# Tuning a minibinder against a DUF1643 protein

The starting design is a 76-residue minibinder that sits along a strand of its target, a DUF1643 domain-containing protein from Verrucomicrobiales. All structures and outcomes here are a model's predictions, and none has been verified by measurement.

Target sequence: MTRLIDSFIFNHTMNPPLYHAVFSPCGHYRYEWHYCWGEGPVCMFIGLNPSKANGFQMDPTVRRCVDNAQRWGFGALCMTNLFAWIHPDPEAMKQQPQPIGPKNDATLKRLAAKAGLVVAAWGCHGNHLQRGNAVRQMLPNLHALKVNQDGSPAHPLYLSKKLQPICF

Starting binder: EKEIVVFDFDPYIDKYAEILKEIEKNGSSSSSSAEVAVLESAHRRLASFLSFSYDDEEAAKVLEEILAKIKKKFKE

Structure prediction before any mutation:
Amino acid sequence: MTRLIDSFIFNHTMNPPLYHAVFSPCGHYRYEWHYCWGEGPVCMFIGLNPSKANGFQMDPTVRRCVDNAQRWGFGALCMTNLFAWIHPDPEAMKQQPQPIGPKNDATLKRLAAKAGLVVAAWGCHGNHLQRGNAVRQMLPNLHALKVNQDGSPAHPLYLSKKLQPICF
Amino acid sequence: EKEIVVFDFDPYIDKYAEILKEIEKNGSSSSSSAEVAVLESAHRRLASFLSFSYDDEEAAKVLEEILAKIKKKFKE
């Protein structure tokens, strides 16, 4: 490949959006949300639950995760959750009889094995059904930006951008 | 029974088709070599992205579909 072609491709293709999401057949669970802006390893976050079924619209939490992953030198973000049930309200999600989703454990294990970093960020609501503890035992190399007094990993929104991932 | 995969590769397809059209517009006898190089770069980037999310068989299938769409869009 010539130098001119490499320069031309870089100038015209820098960070074209590569998105995809994976849903249950019923559409009520979102297992994975992916965004790629560059080259490099994938940074995986584990949140509480997906708030909306919107495909590629970034809410403030996802945007903060993108900003962190970019600052840490990653090329892509993988958003996952303790509970795959889609709901904007955590209290309503907790009322769902089966909030985890039947494929979520297998999904978390598969993606975490491939990710360059896995950041737990589900907050105190992750204590519901002992789910945070179950995932922590299942995935041995988690990190967090901050650990709350109750031992849960802090939600990423409104945290200082200076925080670095620590072993969790 | 299977999970529903939702993706939007249209911006990626459109951008590479645009690059290929610019090369053809400004090119001469060497433009086909440059077009091959662009398609190979698109292939590498997309393969890297898909390998994280898919097994090898599914990734290869999606990759071929997207590359075919880039070529089709370029000819439009």

The binder's first strand pairs with the target's, with backbone hydrogen bonds from binder Ile4, Val6 and Asp8 to target Phe23, Ala21 and Tyr19, respectively. Two binder helices cover the neighbouring surface, including the target's Pro16, Pro17 and Leu18. Each variant is built on the running best and compared with it, beginning with this design.

## The second helix and its neighbours

The first variant changes Ser41 to Lys and Phe52 to Asp, and predicted affinity rises sharply. Position 41 leaves the target's Ile9 and only grazes its Asn15. Phe52 lay in a largely hydrophobic patch including target Val42, Cys78 and Leu111, whereas the charged Asp makes no lasting contact.

Giving up that patch looks costly, but the binder also shifts: its Tyr12 gains target Pro17, its Tyr16 gains target Pro16, and its Pro11 moves from target Pro17 to Tyr19. The new seating may explain the gain, though neither mutation can be credited alone. Both carry forward.

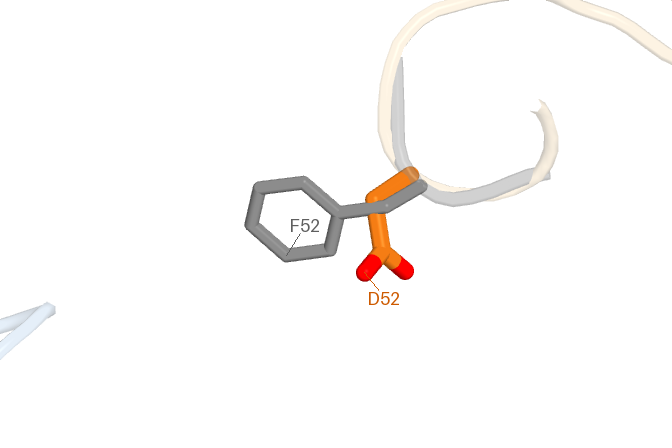
Phe52 to Asp, with the old binder laid onto the new pose and no target residue near enough to draw; close-ups show old side chains in gray, new ones in orange and target residues in blue. Dashes in these pictures mark polar contacts in a single prediction; the discussion ignores those that don't recur across predictions.

Against the running best, Tyr16 to Ile with Lys41 to Ile likely loses on binding. Ile16 still rests on the target's Pro16, and Ile41 merely brushes its Ile9 and Met14, so the added hydrophobic group finds little to cover. The pose moves and binder Tyr12 slips off target Pro17, a possible source of the loss.

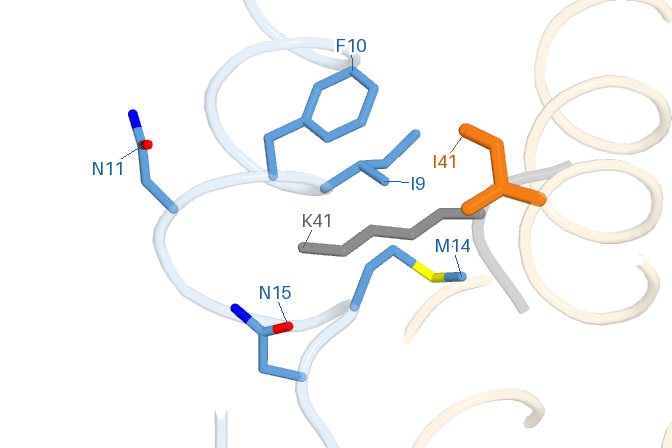
Lys41 to Ile, with target Ile9, Met14 and Asn15.

## The first strand and first helix

For Asp8 to Asn with Tyr12 to Ile, the predicted outcome is a loss of affinity. Asn8 preserves both the backbone bond to target Tyr19 and the contact with target Phe56. In a shifted pose, Ile12 keeps the target's Pro16 and Leu18 but misses Pro17. A short, branched side chain may be unable to span what a tyrosine ring does, although the charge removed at position 8 could also matter.

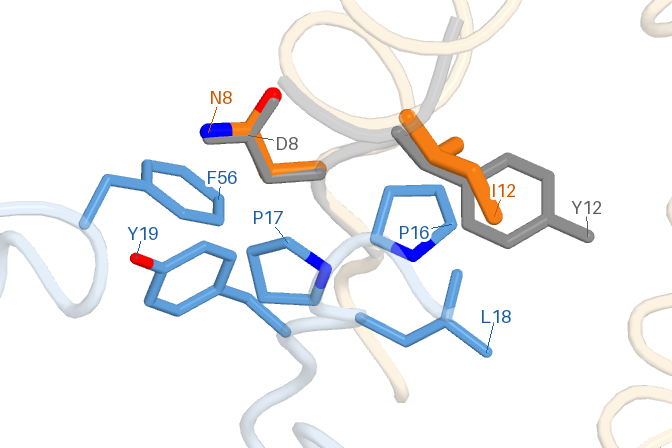
Tyr12 to Ile and Asp8 to Asn, with target Pro16, Pro17, Leu18, Tyr19 and Phe56.

The bottom line on Lys2 to Tyr with Lys15 to Asn is much poorer predicted binding. The model can no longer place the binder with confidence. Lys2 only skimmed the target's Pro25, while Lys15 lay against its Pro16. Asparagine lacks lysine's long carbon chain and is less at home in a helix, making position 15 the likelier suspect.

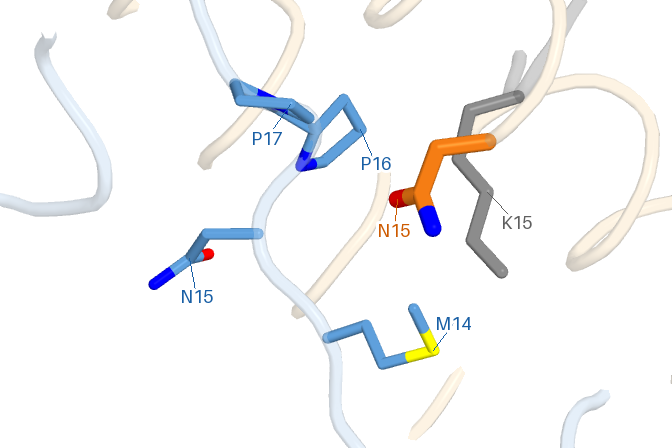
Lys15 to Asn, with target Met14, Asn15, Pro16 and Pro17.

Changing Pro11 to Leu and Lys15 to Leu sends predicted affinity steeply down, and no reliable pose emerges. Pro11 sat against the target's Tyr19, and Lys15 against its Pro16. Leucine is hydrophobic enough for either partner, so shape, backbone rigidity or charge may be what is missing.

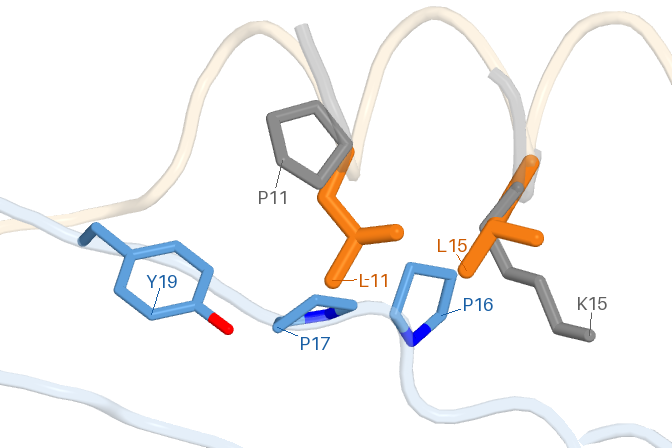
Lys15 to Leu and Pro11 to Leu, laid onto the earlier design's pose, with target Pro16, Pro17 and Tyr19.

Glu3 to Val with Pro11 to Ala is expected to lose to the running best by a wide margin, and its placement is uncertain. Glu3 reached the target's Val22, Tyr31 and Lys103, where a long acidic side chain could complement the lysine. Valine is short and neutral, and alanine removes the ring that met target Tyr19. Either loss could be responsible.

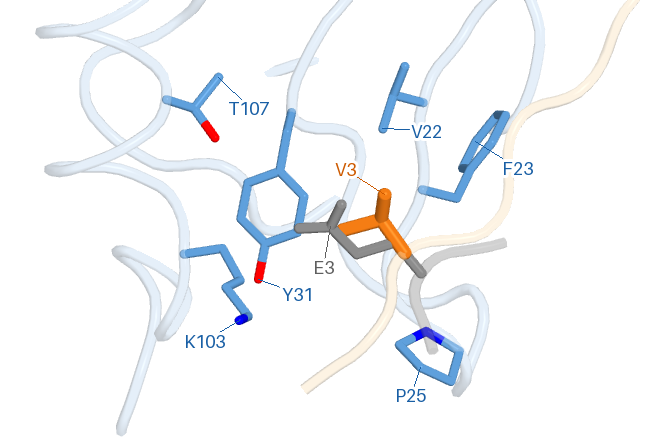
Glu3 to Val, with target Val22, Phe23, Tyr31 and Lys103.

## Around the target's Pro16 and Leu18

With Lys15 to Arg and Arg45 to Leu, the prediction is a large loss of affinity. The model settles on no convincing arrangement. Position 15, which touched target Pro16, stays long and positive. The more drastic change is at Arg45, which hydrogen-bonded to the backbone of that proline and leaned on target Leu18. Leucine's side chain cannot make such a bond.

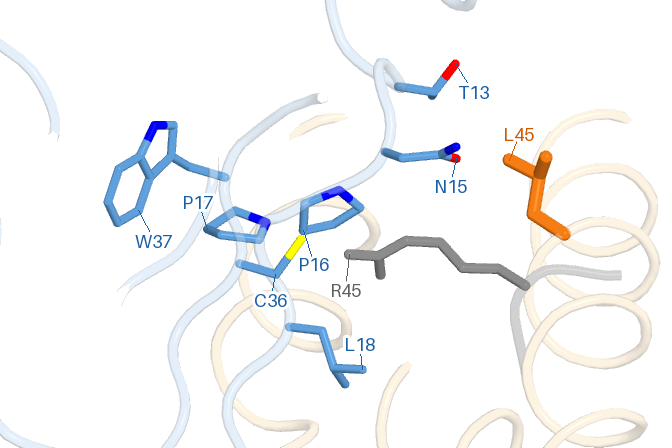
Arg45 to Leu, with target Asn15, Pro16, Pro17, Leu18 and Cys36.

Phe49 to Met, on its own, comes down to poorer predicted binding. The phenyl ring touched the target's Leu18 and His20, but flexible methionine keeps only Leu18. Binder Tyr12 also loses target Pro17 again. The cost may come from leaving the histidine, from that knock-on effect, or from both.

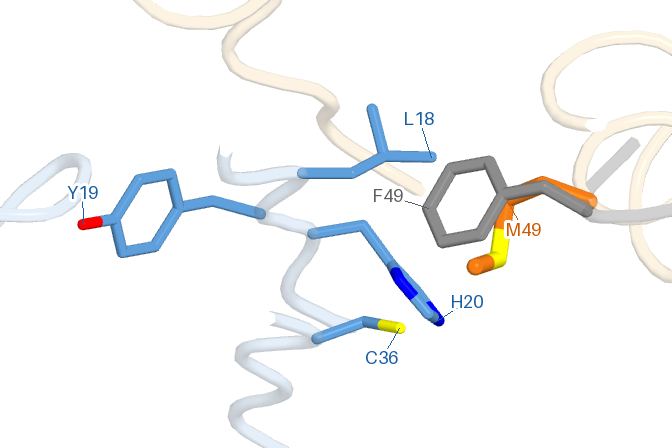
Phe49 to Met, with target Leu18, Tyr19, His20 and Cys36.

Arg45 to Gln drops modelled affinity sharply and leaves no trustworthy pose. Here the arginine, with its bond to the target's Pro16 backbone and its contact with target Leu18, is tested alone. Glutamine can donate hydrogen bonds but is shorter and uncharged. Taken with the leucine variant, this suggests that the site needs arginine's reach or charge.

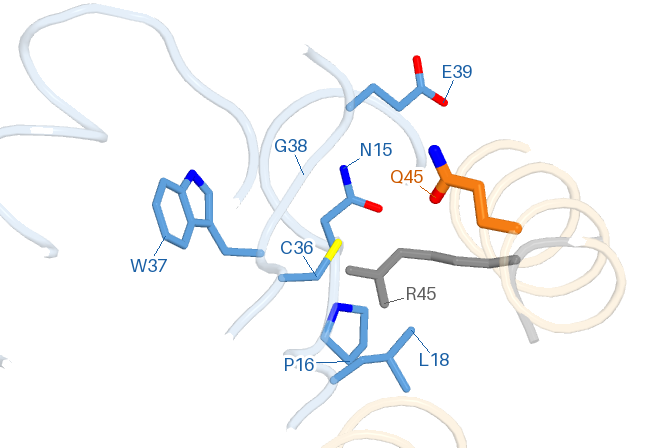
Arg45 to Gln, laid onto the earlier design's pose, with target Pro16, Leu18, Gly38 and Glu39.

Set beside the running best, Pro11 to Asn with Ser30 to Lys likely binds far less well, and the model is unsure where it sits. Ser30 had no regular partner on the target, which points suspicion at position 11. Proline can stack on target Tyr19 and steady the start of a helix, and polar, flexible asparagine may be a poor stand-in here.

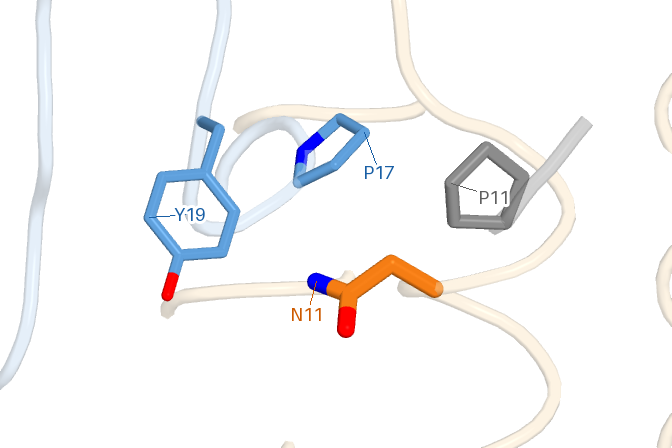
Pro11 to Asn, with target Pro17 and Tyr19.

Tyr12 to Phe with Ala42 to Tyr brings a predicted loss of affinity. Phe12 keeps target Pro16 and Leu18 but drops Pro17. Tyr42 reaches target Pro16, where alanine had no stable contact, while binder Lys15 and Tyr16 leave that proline. The binder shifts and gains hydrogen bonds to target His12, apparently without making up the difference. The new ring may crowd the site, but its effect cannot be separated from the missing hydroxyl at position 12.

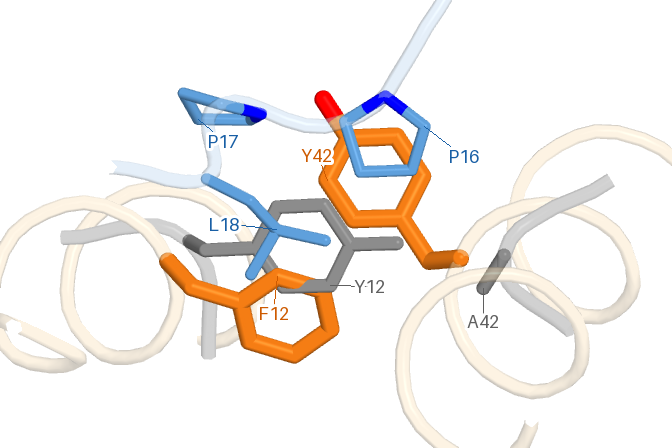
Tyr12 to Phe and Ala42 to Tyr, with target Pro16, Pro17 and Leu18.

## The loop after the second helix

The upshot of Tyr54 to Leu is improved predicted binding. Neither side chain makes sustained contact with the target, so direct contacts do not explain it. The pose shifts and binder Pro11 picks up target Pro17 alongside Tyr19, which suggests an indirect effect on seating. Leu54 joins the running best.

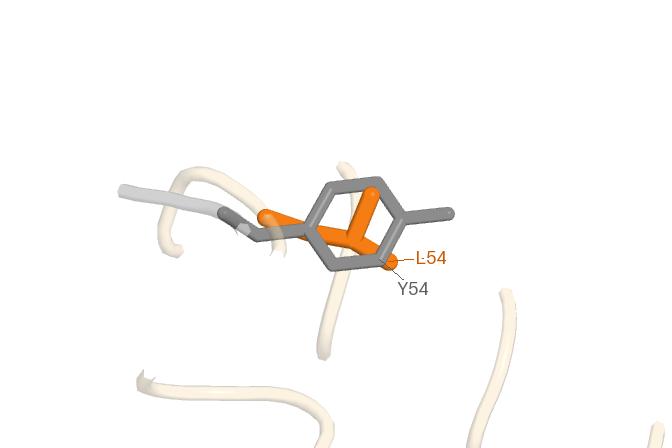
Tyr54 to Leu, with no target residue close enough to draw.

## Along the target's Pro17 to His20

Mutating Phe7 to His and Phe9 to Ile pushes predicted affinity far down, with no dependable pose. Phe7 lay against the target's His20, and Phe9 met its Leu18 in the starting design. One ring becomes more polar and the other is removed, which could weaken packing at the interface or within the binder.

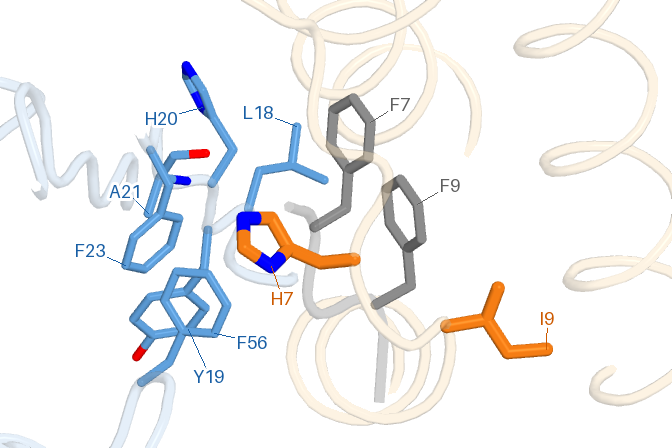
Phe7 to His and Phe9 to Ile, laid onto the earlier design's pose, with target Leu18, Tyr19, His20 and Phe56.

Pro11 to Ala with Tyr12 to Met likely falls far behind the running best, and the model cannot position it reliably. Together the original residues covered the target from Pro16 to Tyr19. Both rings disappear at once, probably taking away a rigid surface that matched the target's prolines.

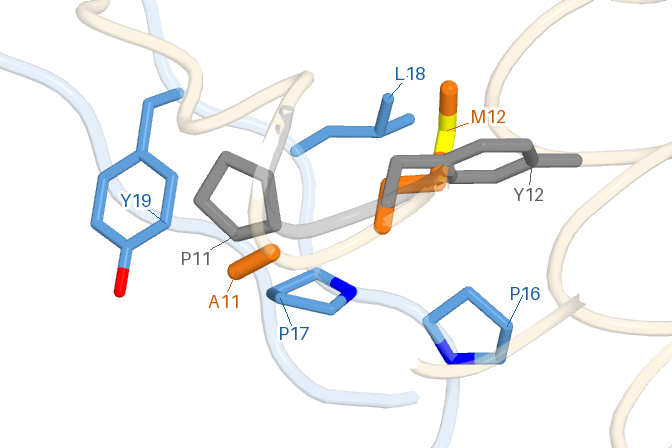
Tyr12 to Met and Pro11 to Ala, laid onto the earlier design's pose, with target Pro16, Pro17, Leu18 and Tyr19.

For Leu46 to Phe, the model predicts a major loss of affinity and finds no clear pose. Leu46 made only glancing contact with target Leu18, so lost contact hardly accounts for this. A bulkier ring may not fit between the binder's own core and the target.

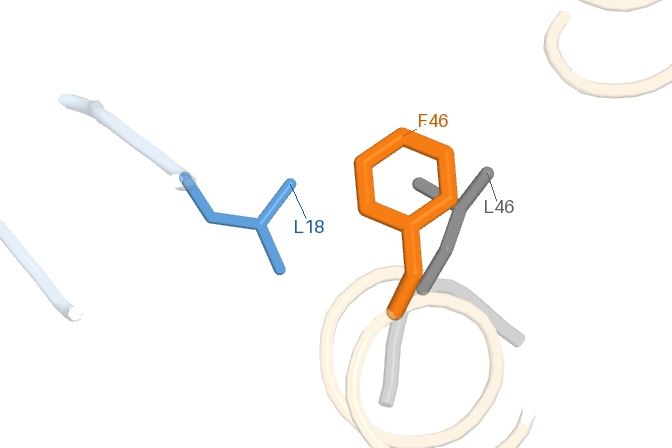
Leu46 to Phe, laid onto the earlier design's pose, with target Leu18.

The net result of Ala34 to Leu with Phe49 to Thr is better predicted binding. Position 34 has no consistent target contact before or after. Small, polar Thr49 gives up target Leu18 but keeps His20, the reverse of methionine. That hints that the histidine is the more useful partner here, though Leu34 could be contributing indirectly. Both mutations are kept.

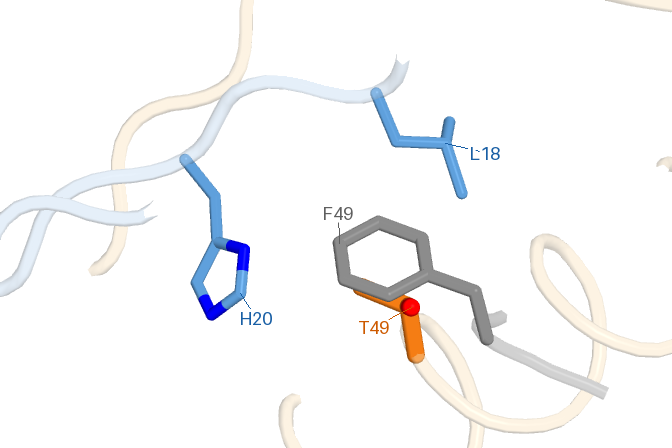
Phe49 to Thr, with target Leu18 and His20.

With Phe7 to Tyr and Tyr12 to Met, computed affinity falls a long way. Tyr7 still meets the target's His20. Met12 forms a backbone hydrogen bond with target Pro17 but loses tyrosine's packing across target Pro16, Pro17 and Leu18. Binder Lys15 and Ile19 also shed contacts with that loop, while binder Arg45 gains hydrogen bonds to the target's backbone. The lost packing seems to outweigh the new bonds, though Tyr7 may share the blame.

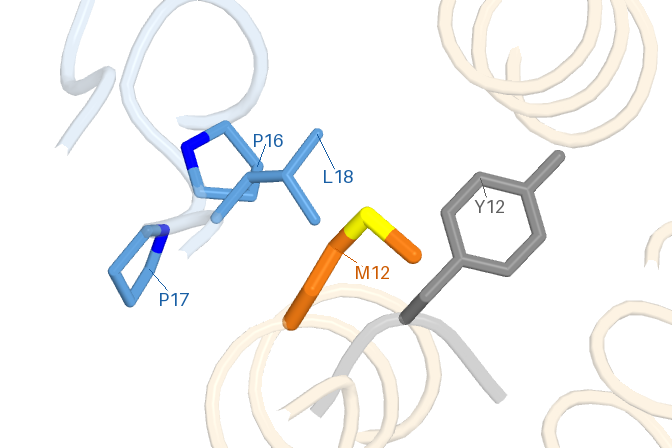
Tyr12 to Met, with target Pro16, Pro17 and Leu18.

## The whole interface

The best design overall carries Ala34 to Leu, Ser41 to Lys, Phe49 to Thr, Phe52 to Asp and Tyr54 to Leu. It is predicted to bind far better than the start, with a confidently modelled interface. Its Lys41 now rests against the target's Glu39, and its Arg45 forms a salt bridge with the same residue.

Final binder: EKEIVVFDFDPYIDKYAEILKEIEKNGSSSSSSLEVAVLEKAHRRLASTLSDSLDDEEAAKVLEEILAKIKKKFKE

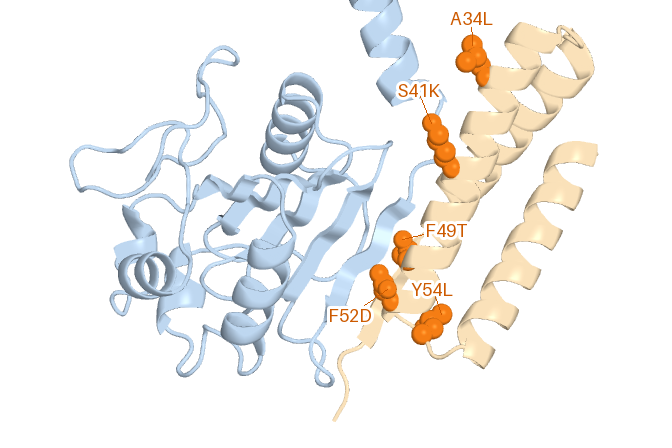
The final complex, with the target in pale blue, the binder in pale orange and side chains that differ from the start as orange spheres.

## What this target wants

The predictions favor a binder that pairs its backbone with the target's Tyr19, Ala21 and Phe23 through positions 4, 6 and 8, then packs closely over the target's Pro16, Pro17 and Leu18. The binder's rigid Pro11 and aromatic Tyr12 supply much of that packing, supported by long, positive Lys15. Every variant replacing one of these three does worse in the model, though always with a second mutation present. Similarly paired evidence supports keeping the binder's acidic Glu3 near target Lys103, its Phe7 against target His20, and its Phe9.

Single mutations give the clearest guidance. The model prefers long, charged arginine to glutamine at binder position 45, leucine to a bulky ring at 46, and leucine to tyrosine at 54, away from the target. Position 49 can be small, apparently provided it still meets target His20, and the hydrophobic patch first occupied by Phe52 seems dispensable. The predictions argue against methionine at 49, extra bulk near target Pro16 and Leu18, and changes that pull binder Tyr12 off target Pro17.